# Side-chain swaps in a nanobody against a PIN domain protein

The target is a PIN domain-containing protein from Sphingomonas.

Target sequence: MSVVMDASAVLAILFGERGADVAAASARGARLSAVNLTEILEKIARRTGTCDAVLPTLAELKIDIVPFDQHQARLAADLKPQVGKNDSFADRACLSLALSCALPVVSADRAWVDLDIGVDIRMIR

Starting nanobody, numbered sequentially along its chain: QVQLVESGGGSVQAGGSLRLSCAASGVLSGVSLMGWFRQAPGKQREFVAAIFLRLGIKYYADSVKGRFTITRDNAKNTMYLQMDSLKPEDTAVYYCNALRRPDADDEEDYWGQGTQVTVSS

In silico complex, binder last:
Amino acid sequence: MSVVMDASAVLAILFGERGADVAAASARGARLSAVNLTEILEKIARRTGTCDAVLPTLAELKIDIVPFDQHQARLAADLKPQVGKNDSFADRACLSLALSCALPVVSADRAWVDLDIGVDIRMIR
Amino acid sequence: QVQLVESGGGSVQAGGSLRLSCAASGVLSGVSLMGWFRQAPGKQREFVAAIFLRLGIKYYADSVKGRFTITRDNAKNTMYLQMDSLKPEDTAVYYCNALRRPDADDEEDYWGQGTQVTVSS
Repeated sequence: MSVVMDASAVLAILFGERGADVAAASARGARLSAVNLTEILEKIARRTGTCDAVLPTLAELKIDIVPFDQHQARLAADLKPQVGKNDSFADRACLSLALSCALPVVSADRAWVDLDIGVDIRMIR
Repeated sequence: QVQLVESGGGSVQAGGSLRLSCAASGVLSGVSLMGWFRQAPGKQREFVAAIFLRLGIKYYADSVKGRFTITRDNAKNTMYLQMDSLKPEDTAVYYCNALRRPDADDEEDYWGQGTQVTVSS
């Protein structure tokens, strides 16, 4: 069964962070919100001055990029009260994709451990 | 706690080749990205090439694609930059960089001393 990955899980794979092997095991057929793709592109560009290899790399990992649509927008707005003021829009975009697809989220972000929003959240570390 | 020592710089005529080396030592666990930056006089330091050590994925600046090749010898903890078809615009001090990132909250950048590359017309 496929999963949704957030930016932290994908970055862990790219940088070889602790938990990278766990994240990589879920990558084939995983979905990534285009909003979270923005975060990854910005992070890599800041480190290396270019993000040109990110999309080819995600394609080789068989990670599917999913556009942010109207249904997800409503889900993300509805999540605002439940996930608190510390969550970014990008976080809610990821969770809204997971809700819309009824898929678990794979993440490295420990702030998500205690969320009770109807999404199975799996930590890589 | 990562030490980087560059070598291989020098002077060549346009069209020539050089190979830069960066030997890494110290606490190497968690080093995730190694690369090269360069700085010409009066200009900002700019990205040249990098290699992500886990997946072996290589990134290059547009200005060097097809002419420069980054490689790594894991056994020697040494990264190389093969520079072919050199142009006067490639004249700069070249710096080796390593990013140690065992997780997202532990980022450490390490830099070498720099090695001069001069390409004459």

Every structure and binding outcome described here is a computational prediction, not a measurement.

## D103W

What happens when the binder's CDR3 takes the swap D103W?

Result: The mutant ranks far worse, so the starting design remains the baseline. D103 only grazes target E17, R18 and R125, yet with tryptophan the binder cannot be placed reliably. A bulky ring may suit this charged patch poorly.

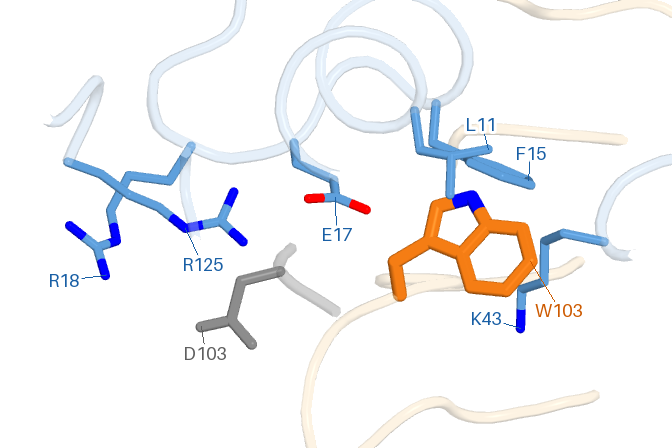
D103W overlaid on the baseline pose, with the old side chain gray, the new one orange, and target residues including E17, R18 and R125 blue. Here and below, any dashes link polar atoms that lie close in one sampled model; the discussion ignores those that don't recur across predictions.

## L99I

Does side-chain branching matter in the CDR3 swap L99I?

Result: Predicted binding is essentially unchanged, and the baseline keeps leucine. L99 rests against target F15 and R47, whereas isoleucine reaches only R47. This particular contact with F15 seems dispensable.

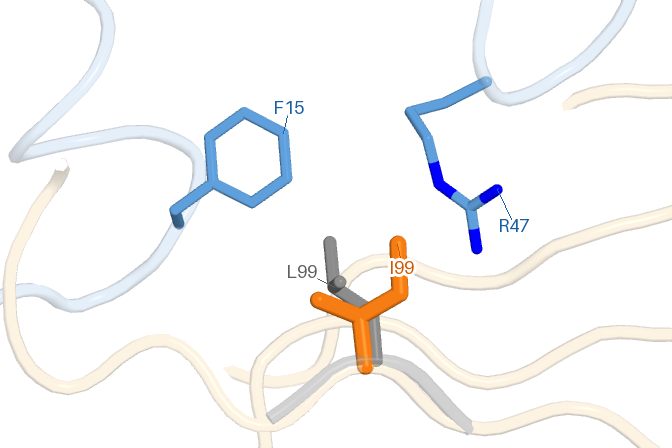
L99I beside target F15 and R47.

## R101L and E107Q

What follows when R101L and E107Q remove two charges from CDR3?

Result: The mutant ranks about the same and is not kept. Binder position 101 still touches target F15 but loses its salt bridge to E17, and position 107 loses its bridge to target K43. Removing the repulsion between binder R101 and K43 may offset these losses.

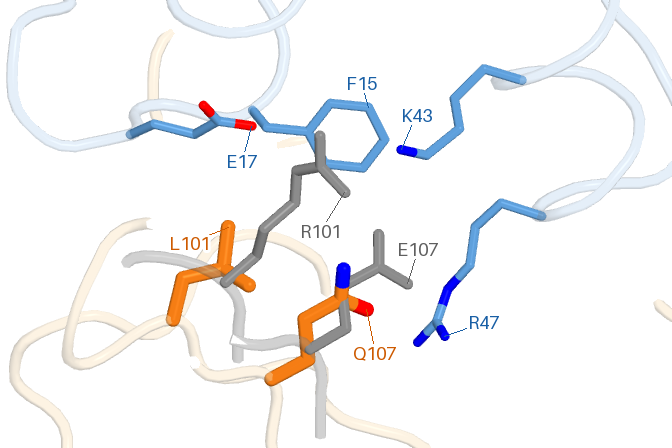
R101L and E107Q with target F15, E17, K43 and R47.

## S32D and I57T

How does the binder fare with S32D in CDR1 and I57T in CDR2?

Result: It is predicted to bind more tightly, and both swaps enter the baseline. D32 touches target G16 as well as F15, while the new threonine only brushes target T57, against which isoleucine packs. Binder L55 gains target L14, but other contacts disappear, including binder E107's bridge to target K43. Neither swap can be credited alone.

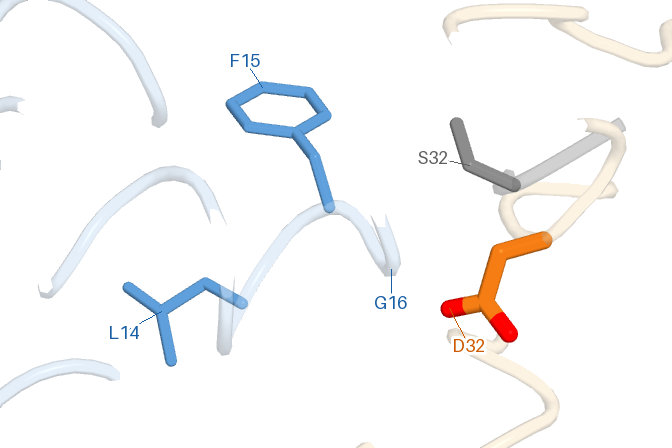
S32D beside target L14, F15 and G16.

## P102S

What does P102S in CDR3 do to the complex?

Result: The swap is predicted to destabilize it greatly and is dropped. P102 makes a backbone-to-backbone hydrogen bond with target R18, while the serine mutant has no dependable pose. Serine has the backbone atoms for that bond too, so the contact does not explain the loss.

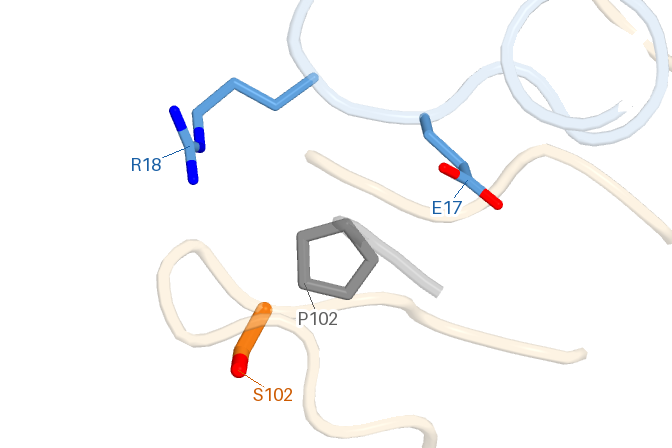
P102S overlaid on the baseline pose near target E17 and R18.

## D109K

How does the CDR3 charge reversal D109K play out?

Result: The mutant is predicted to bind far more weakly, so D109 stays. Aspartate forms a salt bridge with target R47, and with lysine no convincing binding arrangement emerges. Replacing attraction with repulsion is the likely cause.

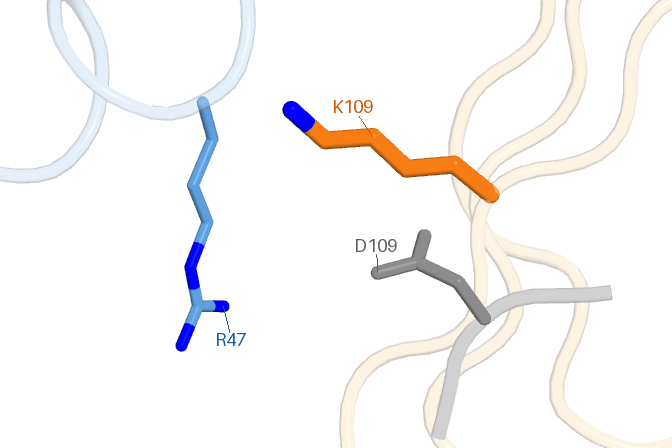
D109K with target R47.

## G30Y

What comes of giving CDR1 an aromatic side chain through G30Y?

Result: This mutant ranks far better and becomes the baseline. Glycine makes no lasting contact, whereas tyrosine lies against target E17 and R18. Its ring probably adds packing along the carbon portions of these charged residues, outweighing a lost hydrogen bond from binder N97 to target R47.

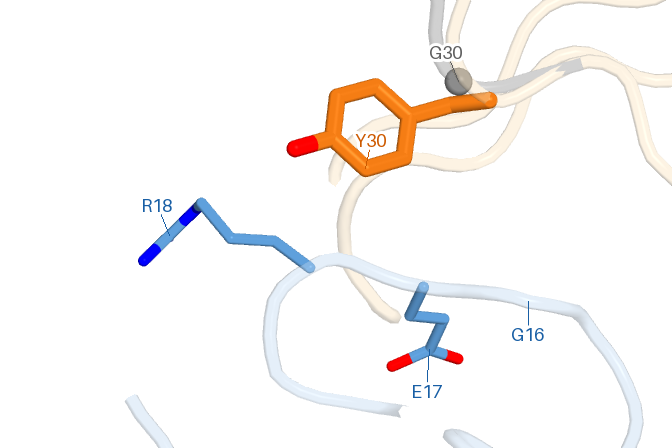
G30Y beside target G16, E17 and R18.

## D32E and Y59R

What is the joint effect of D32E in CDR1 and Y59R in CDR2?

Result: The pair is predicted to destabilize the complex severely and is discarded. Y59 covers target I44, T48, T50, C51, A53 and V54, of which arginine retains only T48. Glutamate at binder position 32 trades target G16 for a salt bridge with R47. The pose shifts, and binder R54 loses its bridge to target D21. Arginine plausibly suits the uncharged patch poorly, though either swap could drive the shift.

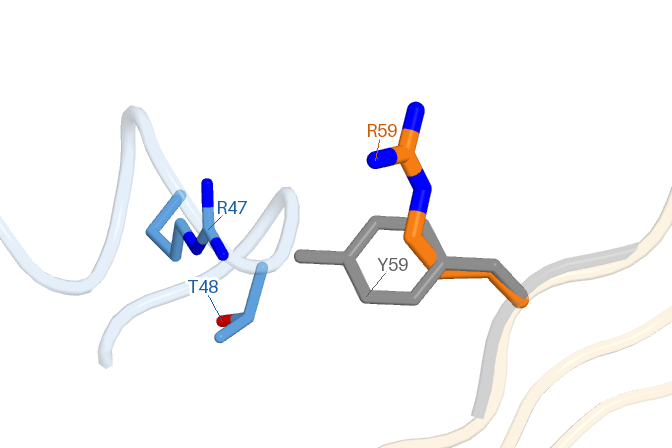
Y59R near target R47 and T48, with the old binder laid onto the new pose.

## P102N

How does a polar amide, introduced by P102N, fare in CDR3?

Result: Far weaker binding is predicted, and proline remains. The baseline's backbone bond to target R18 gives way to an uncertain pose, leaving no new contacts to explain the outcome.

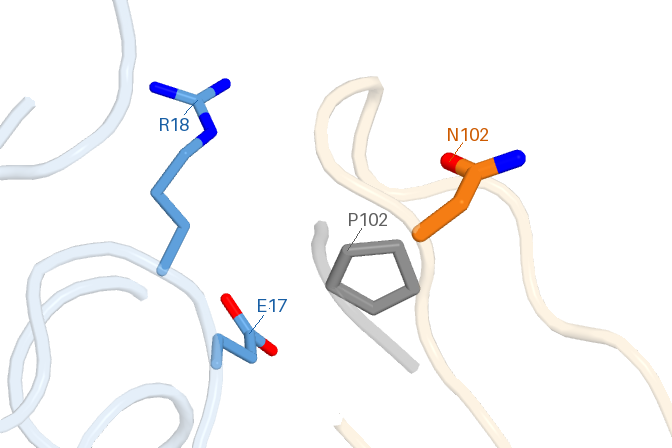
P102N overlaid on the baseline pose beside target E17 and R18.

## Y30S

What happens when Y30S leaves this CDR1 position with a hydroxyl but no ring?

Result: The mutant ranks worse, so Y30 is retained. Serine loses the packing against target E17 and R18, and new contacts from binder L33 and N97 to target R47 apparently do not compensate. Together with glycine, this suggests that the position benefits from reach and surface area.

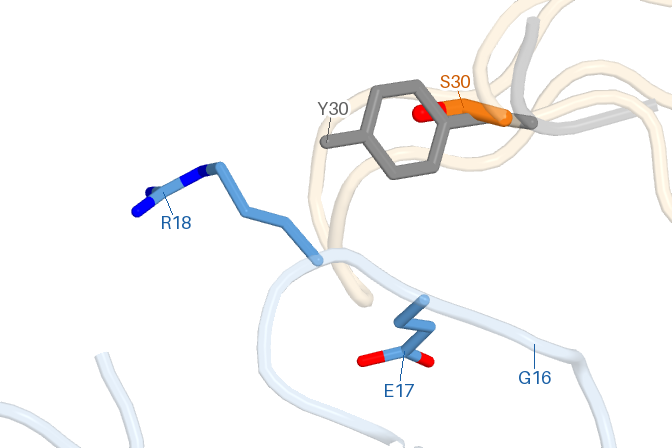
Y30S with target G16, E17 and R18.

## P102R

How does CDR3 respond to the long, positive side chain of P102R?

Result: The ranking hardly moves, and the baseline stands. Arginine preserves the backbone bond to target R18 and adds packing there, but it brings like charges together, and binder D103 loses its bridge to R18. These effects may cancel. Proline's rigidity is evidently not essential, so it cannot alone explain the serine and asparagine results.

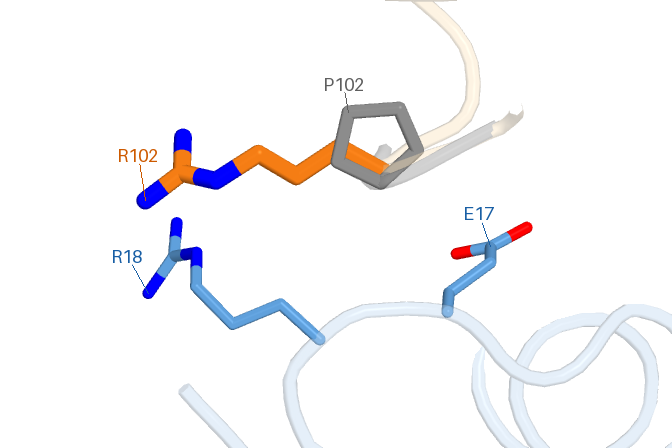
P102R beside target E17 and R18.

## R54G and R101L

What follows from replacing two arginines, through R54G in CDR2 and R101L in CDR3?

Result: The mutant ranks far worse and is set aside. In the baseline, R54 and R101 form salt bridges with target D21 and E17 respectively; without them, no reliable pose is found. Because R101L is tolerated alongside E107Q, suspicion falls on R54G or on losing both bridges at once.

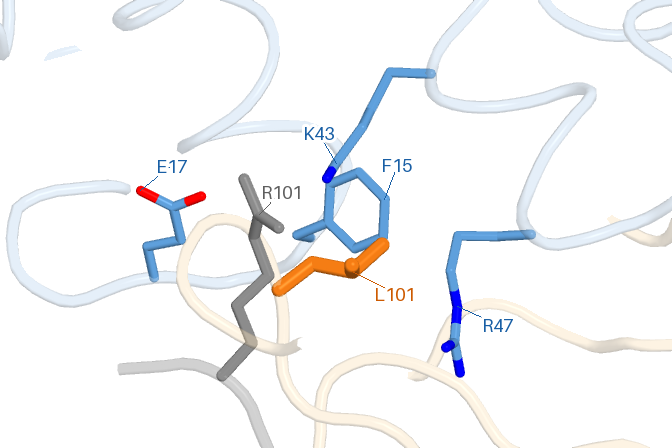
R101L overlaid on the baseline pose among target F15, E17, K43 and R47.

## T57L and Y59F

What does making CDR2 more hydrophobic with T57L and Y59F do?

Result: The binder is predicted to bind more weakly, and neither swap is kept. Leucine packs against target T57, which the binder's threonine only skims, and phenylalanine holds all of tyrosine's partners except target V54. The missing tyrosine hydroxyl or the larger residue at 57 may matter, but the contacts offer no clear explanation.

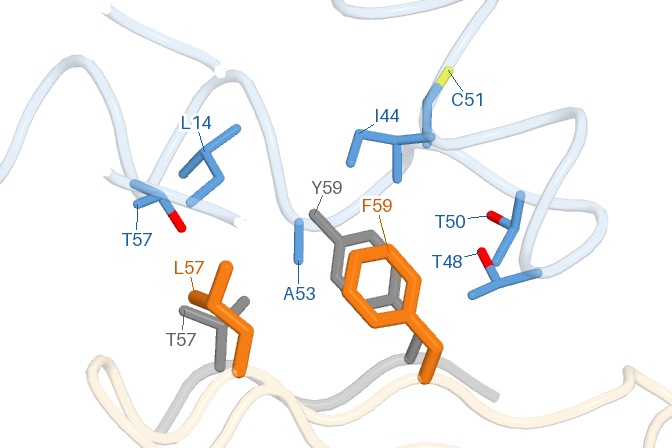
Y59F and T57L with target residues including I44, T48, A53 and T57.

## L55R and Y59D

How do two new charges in CDR2, L55R and Y59D, affect the complex?

Result: Together they are predicted to destabilize it, so the baseline holds. Binder position 55 exchanges target L14 for a salt bridge with E60 and packing against L61. Aspartate retains only target A53 from tyrosine's broad footprint, and binder F52 loses target L14 and F15. The lost packing probably outweighs the added bridge.

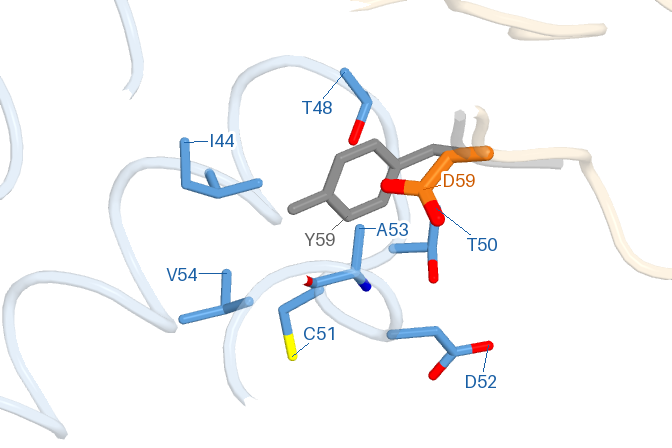
Y59D with target I44, T48 and T50 through V54.

## D32H and K58I

Where does a mutant with D32H in CDR1 and K58I in CDR2 rank?

Result: It ranks worse and is not carried forward. Histidine keeps target G16 but loses F15, while binder position 58 scarcely reaches target A53 with either side chain. Binder L33 and F52 gain packing, so the contacts do not settle the cause.

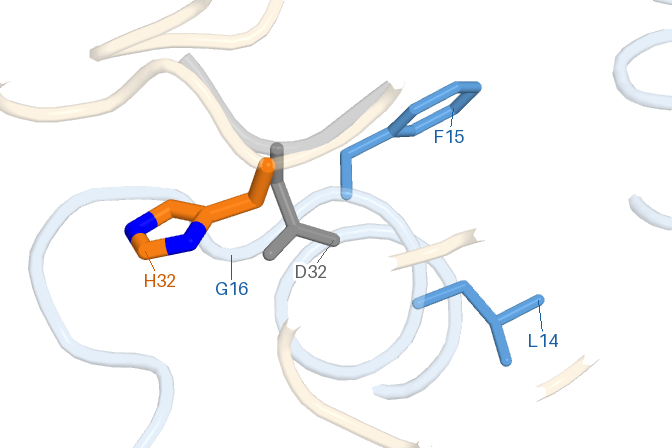
D32H near target L14, F15 and G16.

## D32S

What happens when D32S returns this CDR1 position to its starting residue?

Result: Tighter binding is predicted, and the mutant becomes the baseline. Serine gives up target G16 but still touches F15 and adds a hydrogen bond to its backbone, which a hydroxyl can donate and a charged aspartate cannot. Binder L33, F52 and R54 gain packing against target R47, I44 and I13 respectively, while contacts with target L14 are lost. The earlier gain from S32D with I57T may therefore owe more to I57T, although that swap is never tested alone.

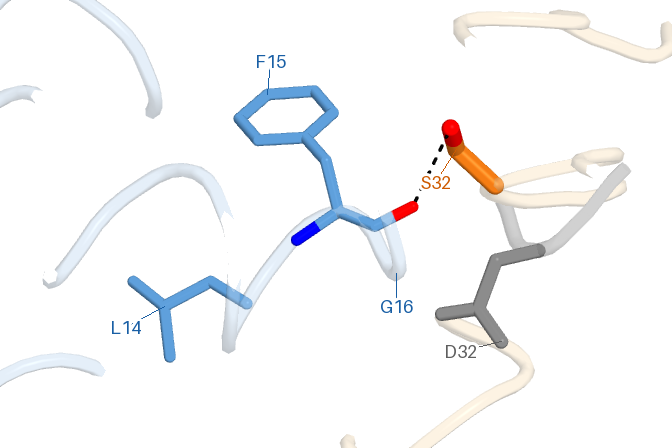
D32S beside target L14, F15 and G16.

## What this target wants from a binder

The best design carries G30Y and I57T, ranks far better than the start, and has a confidently predicted interface.

Final sequence: QVQLVESGGGSVQAGGSLRLSCAASGVLSYVSLMGWFRQAPGKQREFVAAIFLRLGTKYYADSVKGRFTITRDNAKNTMYLQMDSLKPEDTAVYYCNALRRPDADDEEDYWGQGTQVTVSS

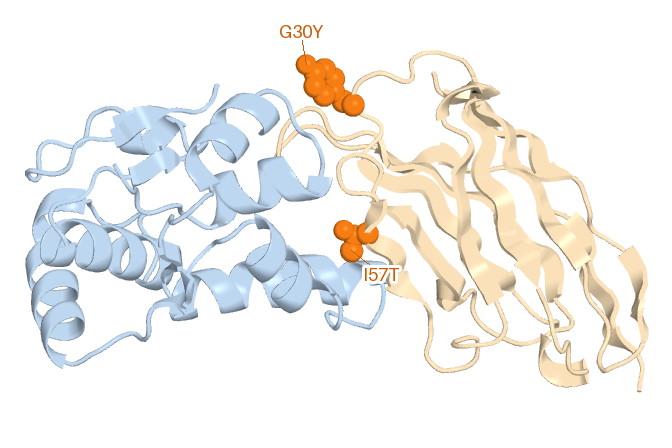
The whole final complex, with the target pale blue, the binder pale orange, and the side chains that differ from the start as orange spheres.

In CDR1, the predictions favor a large ring at binder position 30, where tyrosine against target E17 and R18 gives the clearest gain, and a small hydrogen-bond donor at 32 for the backbone of target F15. In CDR2, they favor tyrosine at 59 over the target patch around I44 and A53, and tentatively threonine at 57, both on evidence from paired swaps. Hydrophobic binder residues F52 and L99 cover target F15, though isoleucine is tolerated at 99.

Around this packing, the predictions favor complementary charges: binder D109 opposite target R47, D103 near target R18 and R125, and probably R54 opposite target D21. At binder position 102, proline or arginine preserves the backbone bond to target R18.

The predictions argue against giving the binder a positive charge at 109, tryptophan at 103, or serine or asparagine at 102. They also disfavor removing R54 and R101 together and, less certainly, replacing Y59 with a charged residue.